User: The target is a peptidase S26 domain-containing protein from Robiginitomaculaceae.

Target sequence: MFEIVKVRGMSMHPTLAPGDYLILTKARSQMKNLRAGFVVVVDHPKFGIIVKRIKSRGANHIRLIGDGTTSTDSDRLGDIPLSWIKGRVRLIITPKGIRRL

Starting antibody Fv, numbered sequentially along each chain: VH: EVQLQESGPSLVKPSQTLSLTCSVTGDSITDDEWSWIRKFPGNKLEYMGYIDYDGDTYYHPSLKSRISITRDTSKNQYYLQLNSVTTEDTATYYCASSAAFVWGAGTTVTVSS VL: DIVLTQSPATLSVTPGDSVSLSCRASQSVEEMLHWYQQKSHESPRLLIKYAKILKSGIPSRFSGSGSGTDFTLSINSVETEDFGMYFCQQSYGNLYTFGGGTKLEIK

Predicted complex (target, then binder):
């Protein structure tokens, strides 16, 4: 139904912090309508589990960017096939409480 | 880096169709949302509409009867057509990448006899 | 459509003052709210995306806050280069809209 993923890096600062836990949805309506601005978790064959914001959407792929970085993330990560997306982040569990995305 | 450049006439007569071209470099128009935005005299901005990565279009309700946004993926260009213009359509017109937040330099169009 | 109401319409300040500009949405836009600056004879410049994220290269005296319907752009210690128009824009629905703008001018 849903998955829980722990945040480990600073690339999504200030939206996410290391130690935050993410609750993902894989609901078909959410996955079909992925667009720029959504935060997703990707299972990358080279880099493992990463969390990033969608920079742009194409027909069969997305491009990713971290909130605390420049646009160079999309060049380094390239086109991300939709099949690598584990889900869209909807809830963030922090030491201060739960925040919705 | 993505760059956008508007081109088209600077003067259009009332009742005619305003046609503008946006040429895009540094990204493919089959990604992102590609927008037309205008600024009126008096510094008011209007988001006219956009064409999505799959070719679907979304228009401001006040323009829906007279606006058309199309694209040519082989030229990496997208277009604005605004029918039946009046002097109230005098504005600076911008093309923009919605998701990348990049704007063209703008082109001023005057609607006058 | 989603109406964005910016206030005040005009804000007159002296360089060095700190200011806050308001944008209120007619319905929740979550965090899909962006802030632009437009100076005379220039294209609009993105300052803040997704309510709080400072665009690379924008001075840290700019910051954004809020979610849902109430958003604020803050400028800590206004500089002479900051005078101009400020617009909010939402991308929550399929029909994106701008606010009416706030003019920041020298007192």
């Amino acid at each position: 139904m849903f998955e829980i993923v722990k945040v480990r890096g600073m690339s999504m600062h200030p939206t996410l912090a290391p130690g935050d836990y993410l609750i993902l949805t894989k609901a078909r309506s959410q996955m079909k309508n992925l667009r720029a601005g959504f935060v997703v978790v990707v299972d990358h064959p080279k880099f493992g589990i990463i969390v990033k914001r969608i920079k742009s959407r194409g027909a069969n792929h997305i491009r990713l960017i971290g909130d605390g970085t420049t646009s160079t993330d999309s060049d380094r990560l390239g086109d991300i096939p939709l099949s690598w997306i584990k889900g869209r982040v909807r809830l963030i569990i922090t030491p201060k409480g739960i925040r919705r995305l | 880096e993505v760059q956008l450049q508007e081109s088209g006439p600077s003067l259009v007569k009332p009742s005619q169709t305003l046609s503008l071209t946006c040429s895009v470099t540094g990204d493919s128009i089959t990604d992102d949302e590609w927008s037309w935005i205008r600024k009126f005299p008096g510094n008011k901005l209007e988001y006219m509409g956009y064409i999505d990565y799959d070719g679907d279009t979304y228009y401001h309700p006040s323009l829906k009867s007279r606006i058309s946004i199309t694209r040519d993926t082989s030229k990496n260009q997208y277009y604005l057509q605004l029918n039946s213009v009046t002097t109230e359509d005098t504005a600076t017109y911008y093309c923009a990448s919605s998701a990348a937040f990049v704007w063209g330099a703008g082109t001023t169009v005057t609607v006058s006899s | 459509d989603i109406v964005l109401t910016q206030s005040p319409a005009t804000l007159s300040v002296t360089p060095g003052d700190s200011v806050s500009l308001s944008c209120r949405a007619s319905q929740s836009v979550e965090e899909m709210l962006h802030w632009y600056q437009q100076k005379s004879h220039e294209s609009p410049r993105l300052l803040i995306k997704y309510a709080k994220i400072l665009k690379s290269g924008i001075p840290s005296r700019f910051s954004g806050s809020g979610s849902g319907t109430d958003f604020t752009l803050s400028i800590n210690s206004v500089e002479t280069e900051d005078f101009g128009m400020y617009f909010c824009q939402q991308s929550y629905g399929n029909l994106y809209t701008f606010g009416g703008g706030t003019k920041l001018e020298i007192k």

All structures and outcomes here come from computation, with no affinity measured.

For the first trial, can you tell me whether heavy Tyr58Ser/light Asn94Asp improves predicted affinity?

Advisor: No, predicted affinity drops sharply. The variant has no reliable pose on the target. Neither heavy Tyr58 in CDR-H2 nor light Asn94 in CDR-L3 makes a steady target contact beforehand, so the contacts don't explain the loss. The starting sequence remains the working design.

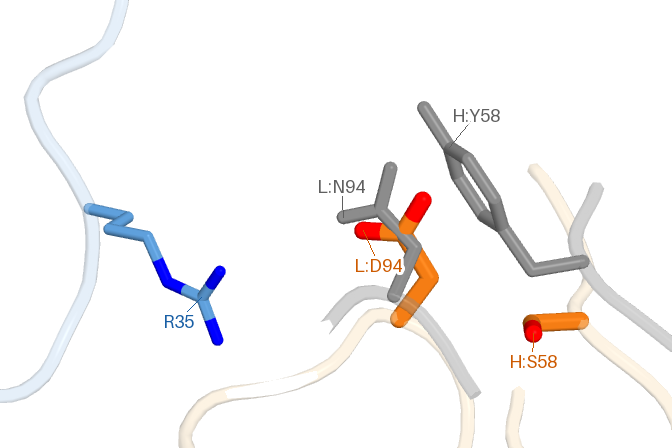
Heavy Tyr58Ser/light Asn94Asp with target Arg35, showing old side chains in gray, new ones in orange and target residues in blue. Only one of the repeated predictions is pictured each time, with dashes for its possible hydrogen bonds; the text goes by what most predictions agree on, which may be fewer bonds.

User: Report the expected outcome of light Glu30Leu relative to the working design.

Advisor: Binding is likely much impaired, and the edit is dropped. Light Glu30 in CDR-L1 only grazes target Arg90 and Leu101, yet leucine leaves no dependable pose. The edit removes a negative charge near an arginine, but such faint contacts hardly account for the result.

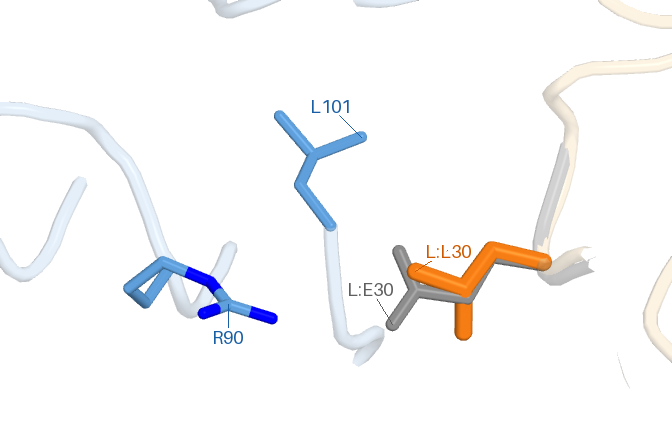
Light Glu30Leu with target Arg90 and Leu101.

User: Does light Glu30Asp leave predicted affinity intact?

Advisor: Predicted affinity actually increases, and this becomes the working design. Aspartate keeps the charge on a shorter side chain, brushing target Arg100 as well as Arg90 and Leu101. Elsewhere, light Lys52 now rests against target Pro14, so the benefit may be indirect.

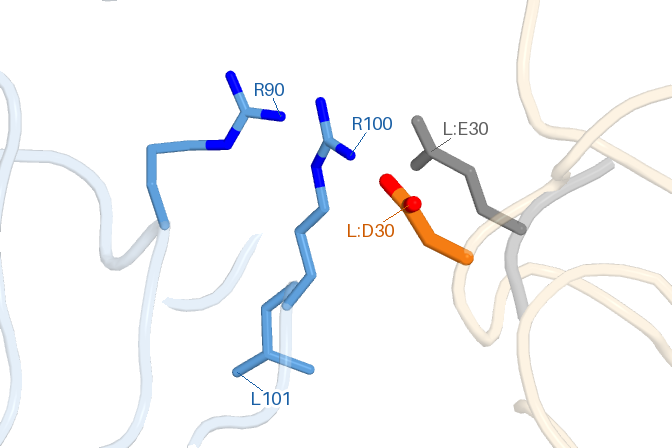
Light Glu30Asp with target Arg90, Arg100 and Leu101.

User: Is light Met32Ile/Ser91Ile expected to bind less well than the working design?

Advisor: Yes, far less well in the prediction, so it is set aside. Light Met32 lies against target Gly37 and Phe38, while the backbone of light Ser91 hydrogen-bonds to target Arg35. With the isoleucines, no convincing pose emerges. Branched side chains may fit poorly where flexible methionine and small serine sit, though neither edit is isolated.

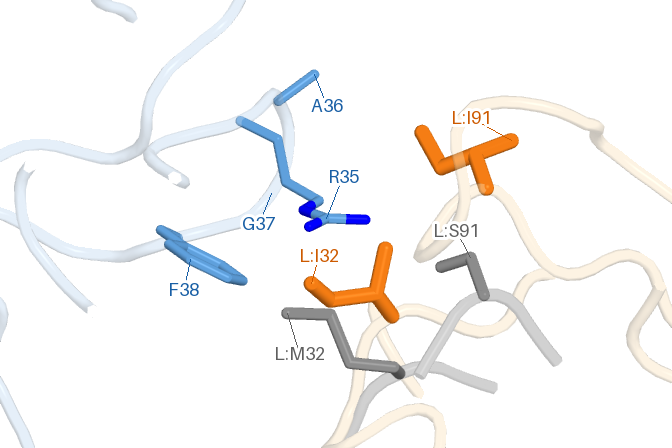
Light Met32Ile/Ser91Ile with target Arg35, Ala36, Gly37 and Phe38.

User: Is heavy Tyr53Ile/light Tyr96Glu predicted to bind more tightly?

Advisor: No, predicted binding is much weaker, and the pair is dropped. Heavy Tyr53 in CDR-H2 covers target Arg57, Gly58 and Ala59 and hydrogen-bonds to that arginine. Light Tyr96 hydrogen-bonds to target Arg35. Glutamate could in principle pair with arginine, but the variant cannot be placed reliably, and losing either tyrosine might be responsible.

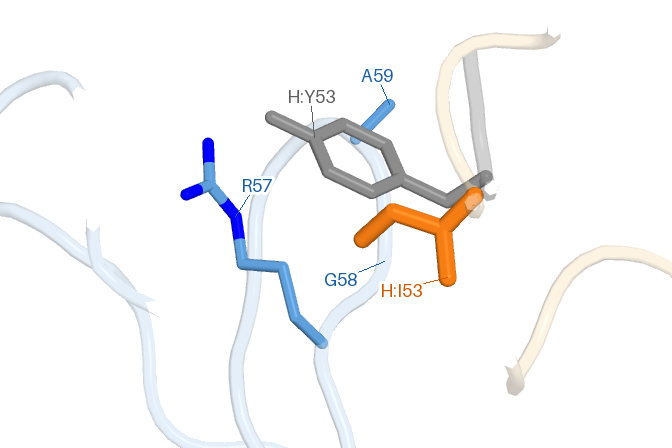
Heavy Tyr53Ile, one of the two edits, with target Arg57, Gly58 and Ala59.

User: Can you tell me whether heavy Asp32Asn/Ala99Pro improves predicted affinity?

Advisor: No, predicted affinity falls steeply, and the working design stands. Heavy Asp32 in CDR-H1 forms a backbone-to-backbone hydrogen bond with target Arg57, and heavy Ala99 in CDR-H3 skims target Ala36 and Lys55. The variant has no trustworthy pose. Asparagine could keep a backbone bond, so the lost charge or proline's rigidity may matter more.

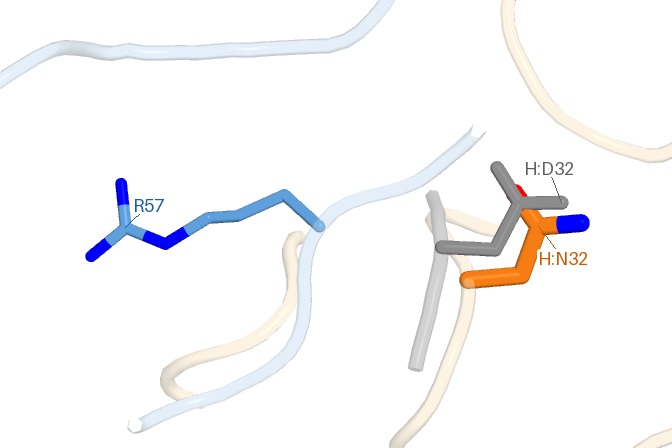
Heavy Asp32Asn, one of the two edits, with target Arg57.

User: What is the expected outcome of heavy Ala99Ser/light Tyr50Glu?

Advisor: Binding is likely much impaired, with no settled pose, so neither edit is kept. Heavy Ala99 has only marginal contacts, but light Tyr50 in CDR-L2 lies against target Gly37 and Arg53 and hydrogen-bonds to the glycine's backbone. Glutamate offers neither the ring nor the hydroxyl donor, a plausible cause that this pair cannot establish.

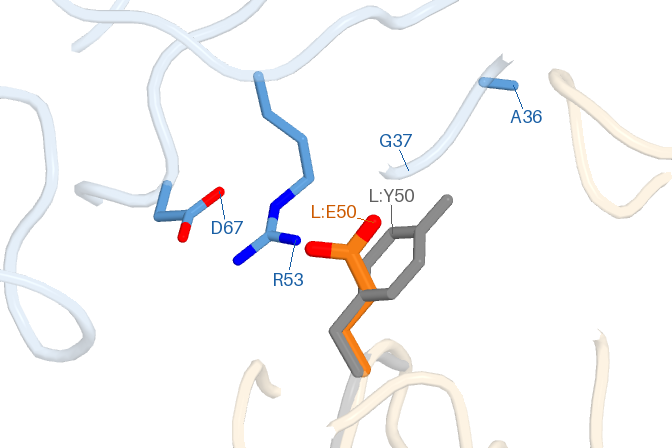
Light Tyr50Glu, one of the two edits, with target Ala36, Gly37, Arg53 and Asp67.

User: Does predicted affinity stay intact with heavy Tyr53Arg?

Advisor: No, predicted affinity drops heavily, and the edit is discarded. Tyrosine's packing and hydrogen bond give way to an uncertain pose. This single edit suggests that the ring suits the small target residues Gly58 and Ala59. A positive charge beside target Arg57 may add repulsion.

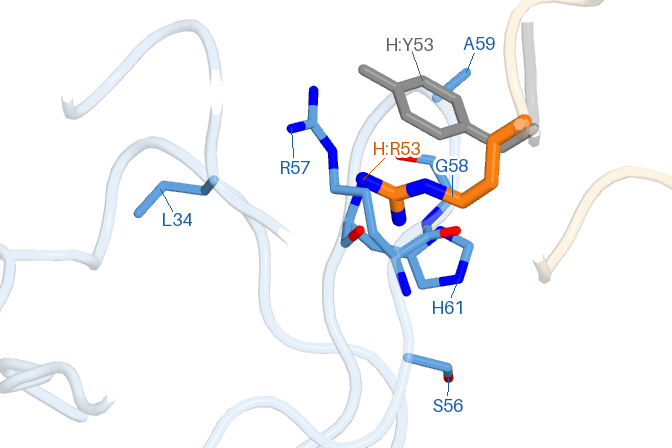
Heavy Tyr53Arg with target Arg57, Gly58 and Ala59.

User: Is heavy Asp31Gln expected to bind less well?

Advisor: Yes, much less well by prediction, so the working design stands. Heavy Asp31 in CDR-H1 starts out with a hydrogen bond to target His61 and a salt bridge to target Arg63, but by now it only brushes target Arg57, Gly58 and His61. Glutamine yields no reliable pose, which those slight contacts don't explain.

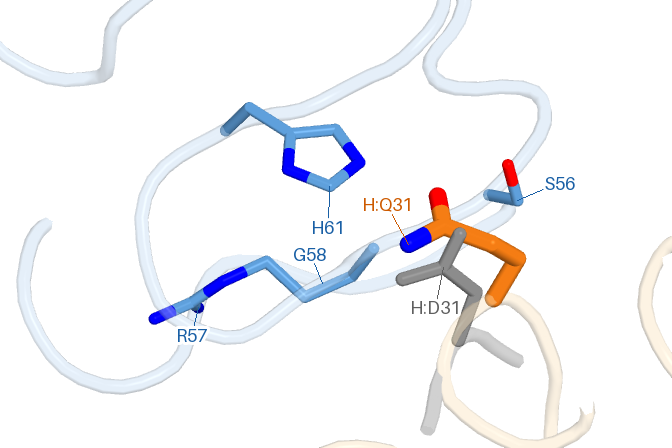
Heavy Asp31Gln with target Ser56, Arg57, Gly58 and His61.

User: Is heavy Asp31Tyr predicted to bind more tightly?

Advisor: Yes, predicted binding is tighter, giving a new working design. Where aspartate makes glancing contact, tyrosine packs against target Ser56, Arg57, Gly58, His61 and Arg63 and hydrogen-bonds to target Asp79. A broad ring with a polar tip appears to suit this patch. Heavy Asp27 also regains its salt bridge to target Arg63, and light Ile53 meets target Pro14.

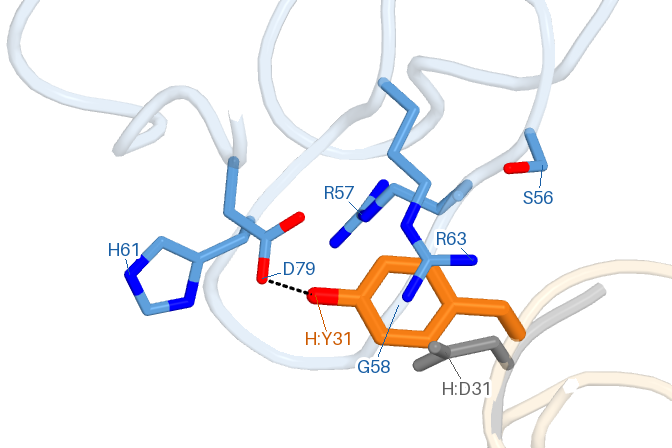
Heavy Asp31Tyr with target Ser56, Arg57, Gly58, His61, Arg63 and Asp79.

User: Can you tell me whether light Asn94Asp alone improves predicted affinity?

Advisor: No, predicted affinity holds about steady, and the edit is not adopted. Neither side chain makes a lasting target contact. This points to heavy Tyr58Ser as the trouble in the first trial, although the background has changed since then.

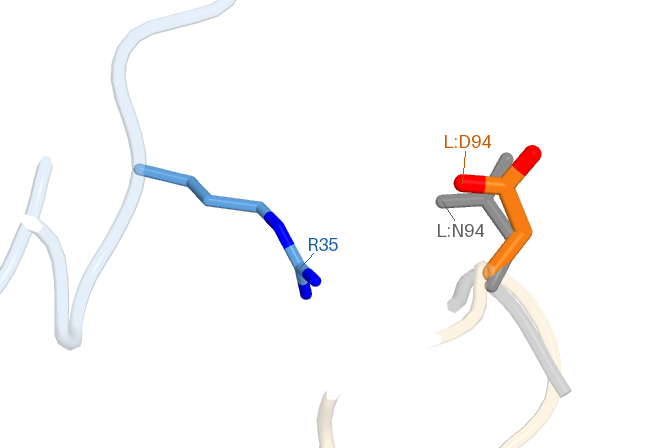
Light Asn94Asp with target Arg35.

User: Report the expected outcome of heavy Tyr53Gln/Ala99His.

Advisor: Binding is likely far weaker, with no credible pose, and both edits are dropped. Glutamine can hydrogen-bond but lacks the ring that covers target Arg57 through Ala59. Heavy Ala99 now sits against target Ser56, where histidine may be too bulky. Either edit could be the cause.

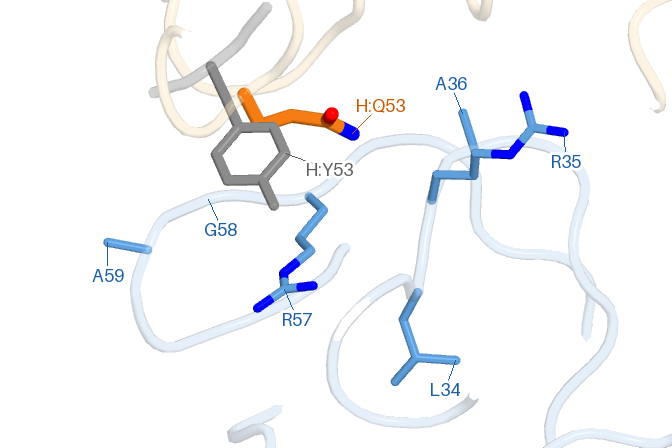
Heavy Tyr53Gln, one of the two edits, with target Arg57, Gly58 and Ala59.

User: Does heavy Tyr31Asn/light Glu31Thr leave predicted affinity intact?

Advisor: No, predicted affinity drops sharply, so the working design stays. Heavy Asn31 hydrogen-bonds to target His61 and, through its backbone, to target Ser56 and Arg57, but tyrosine's broad packing and bond to target Asp79 are gone. Light Glu31 forms a salt bridge with target Arg99, whereas threonine makes no steady contact. Both losses may contribute.

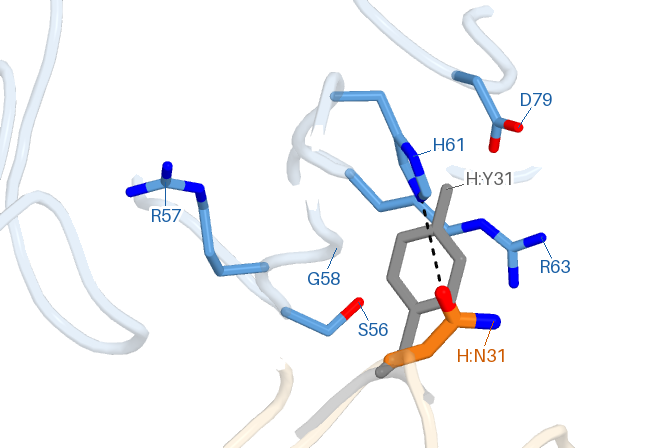
Heavy Tyr31Asn, one of the two edits, with target Ser56, Arg57, Gly58, His61, Arg63 and Asp79.

User: Is light Glu31Asp expected to bind less well?

Advisor: Yes, predicted binding is much weaker, with no dependable pose, and the edit is dropped. Aspartate keeps the charge but is one carbon shorter, so the salt bridge from CDR-L1 to target Arg99 probably needs glutamate's reach.

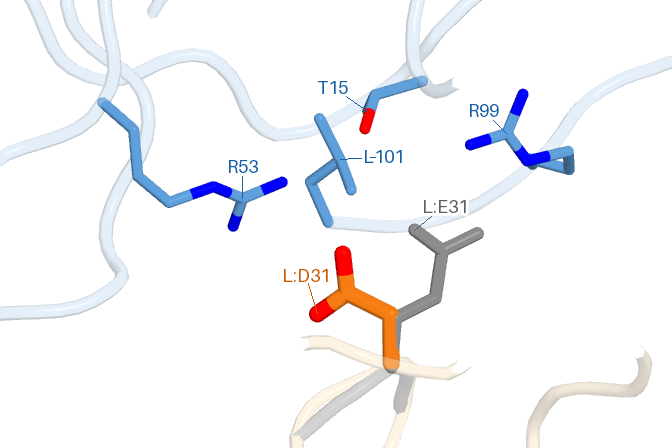
Light Glu31Asp with target Thr15, Arg53, Arg99 and Leu101.

User: Is light Asp30Leu/Asn94Asp predicted to bind more tightly?

Advisor: Yes, it is predicted to bind more tightly and becomes the working design. Light Leu30 grazes target Arg88 and Leu101, where aspartate grazes target Arg100 and Leu101. Light Asp94 now brushes target Arg35, while light Tyr96 loses its hydrogen bond to that arginine. These contacts don't explain the gain. Leucine fares badly in the starting design and Asn94Asp alone changes little, so the effect seems to depend on context.

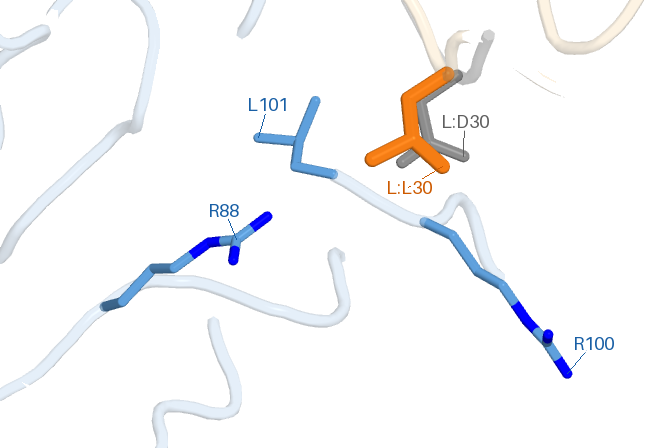
Light Asp30Leu, one of the two edits, with target Arg88, Arg100 and Leu101.

User: Can you tell me whether heavy Tyr53Ser/light Tyr96His improves predicted affinity?

Advisor: No, predicted affinity falls steeply, the pose becomes unreliable, and the pair is discarded. Light Tyr96 by now only skims target Arg35, whereas heavy Tyr53 still covers target Arg57 through Ala59, though without its hydrogen bond. Shrinking that ring to serine is the likelier cause, but it is not isolated.

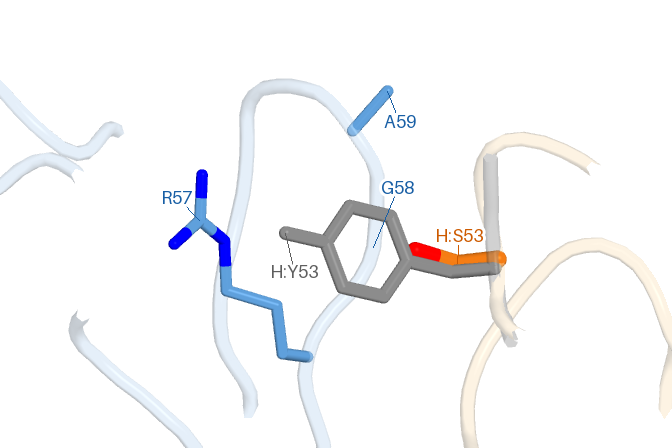
Heavy Tyr53Ser, one of the two edits, with target Arg57, Gly58 and Ala59.

User: What is the expected outcome of light Tyr92Glu?

Advisor: Binding is likely comparable, and the working design is unchanged. This CDR-L3 position hydrogen-bonds to target Arg35 through its backbone before and after, which may be why the swap is tolerated. Light Met32 loses its packing on target Phe38 and light Gly93 its backbone bond to target Arg35, with little predicted cost overall.

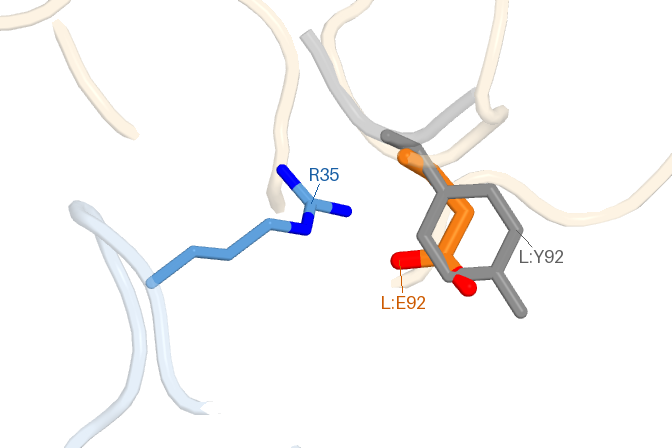
Light Tyr92Glu with target Arg35.

User: Which design comes out best overall?

Advisor: Relative to the start, it carries heavy Asp31Tyr/light Glu30Leu/light Asn94Asp. It is predicted to bind far better, with moderate confidence in the modelled interface.

Its sequence: VH: EVQLQESGPSLVKPSQTLSLTCSVTGDSITYDEWSWIRKFPGNKLEYMGYIDYDGDTYYHPSLKSRISITRDTSKNQYYLQLNSVTTEDTATYYCASSAAFVWGAGTTVTVSS VL: DIVLTQSPATLSVTPGDSVSLSCRASQSVLEMLHWYQQKSHESPRLLIKYAKILKSGIPSRFSGSGSGTDFTLSINSVETEDFGMYFCQQSYGDLYTFGGGTKLEIK

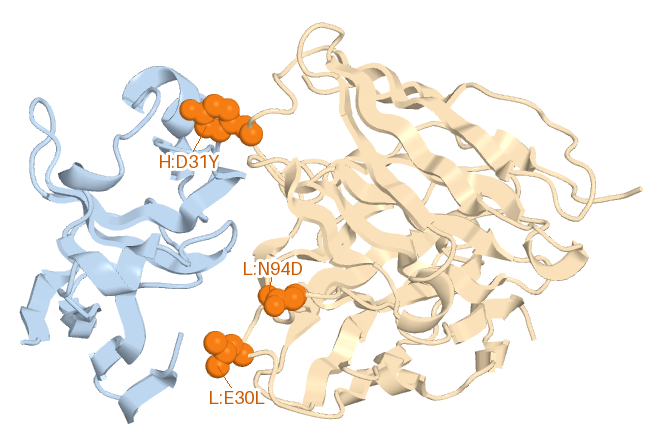
The whole final complex, with the target pale blue, the binder pale orange and side chains that differ from the start as orange spheres.

User: What does this target want from a binder?

Advisor: On the heavy chain, the predictions favor tyrosines at 31 and 53, spread over the target surface around Arg57 and Gly58, with heavy Tyr31 reaching target Asp79. Heavy Asp27 pairs with target Arg63, heavy Asp32 bonds backbone to backbone with target Arg57, and small heavy Ala99 fits against target Ser56.

On the light chain, they favor long, acidic Glu31 for target Arg99. Light Met32 and Tyr50 supply packing around target Gly37, and light Ile53 rests on target Asp67. Light residues 91 to 93 hold target Arg35 through their backbone, and position 92 accepts tyrosine or glutamate. Light Leu30 and Asp94 help as a pair.

The predictions argue against replacing heavy Tyr53, putting an amide side chain at heavy 31, or shortening light Glu31. Edits at heavy 32, 58 and 99 and light 32, 50, 91 and 96 fare badly only in pairs, so their individual costs are unknown. Although the site is rich in arginine, negative charge alone is not enough: reach and aromatic packing appear to matter too.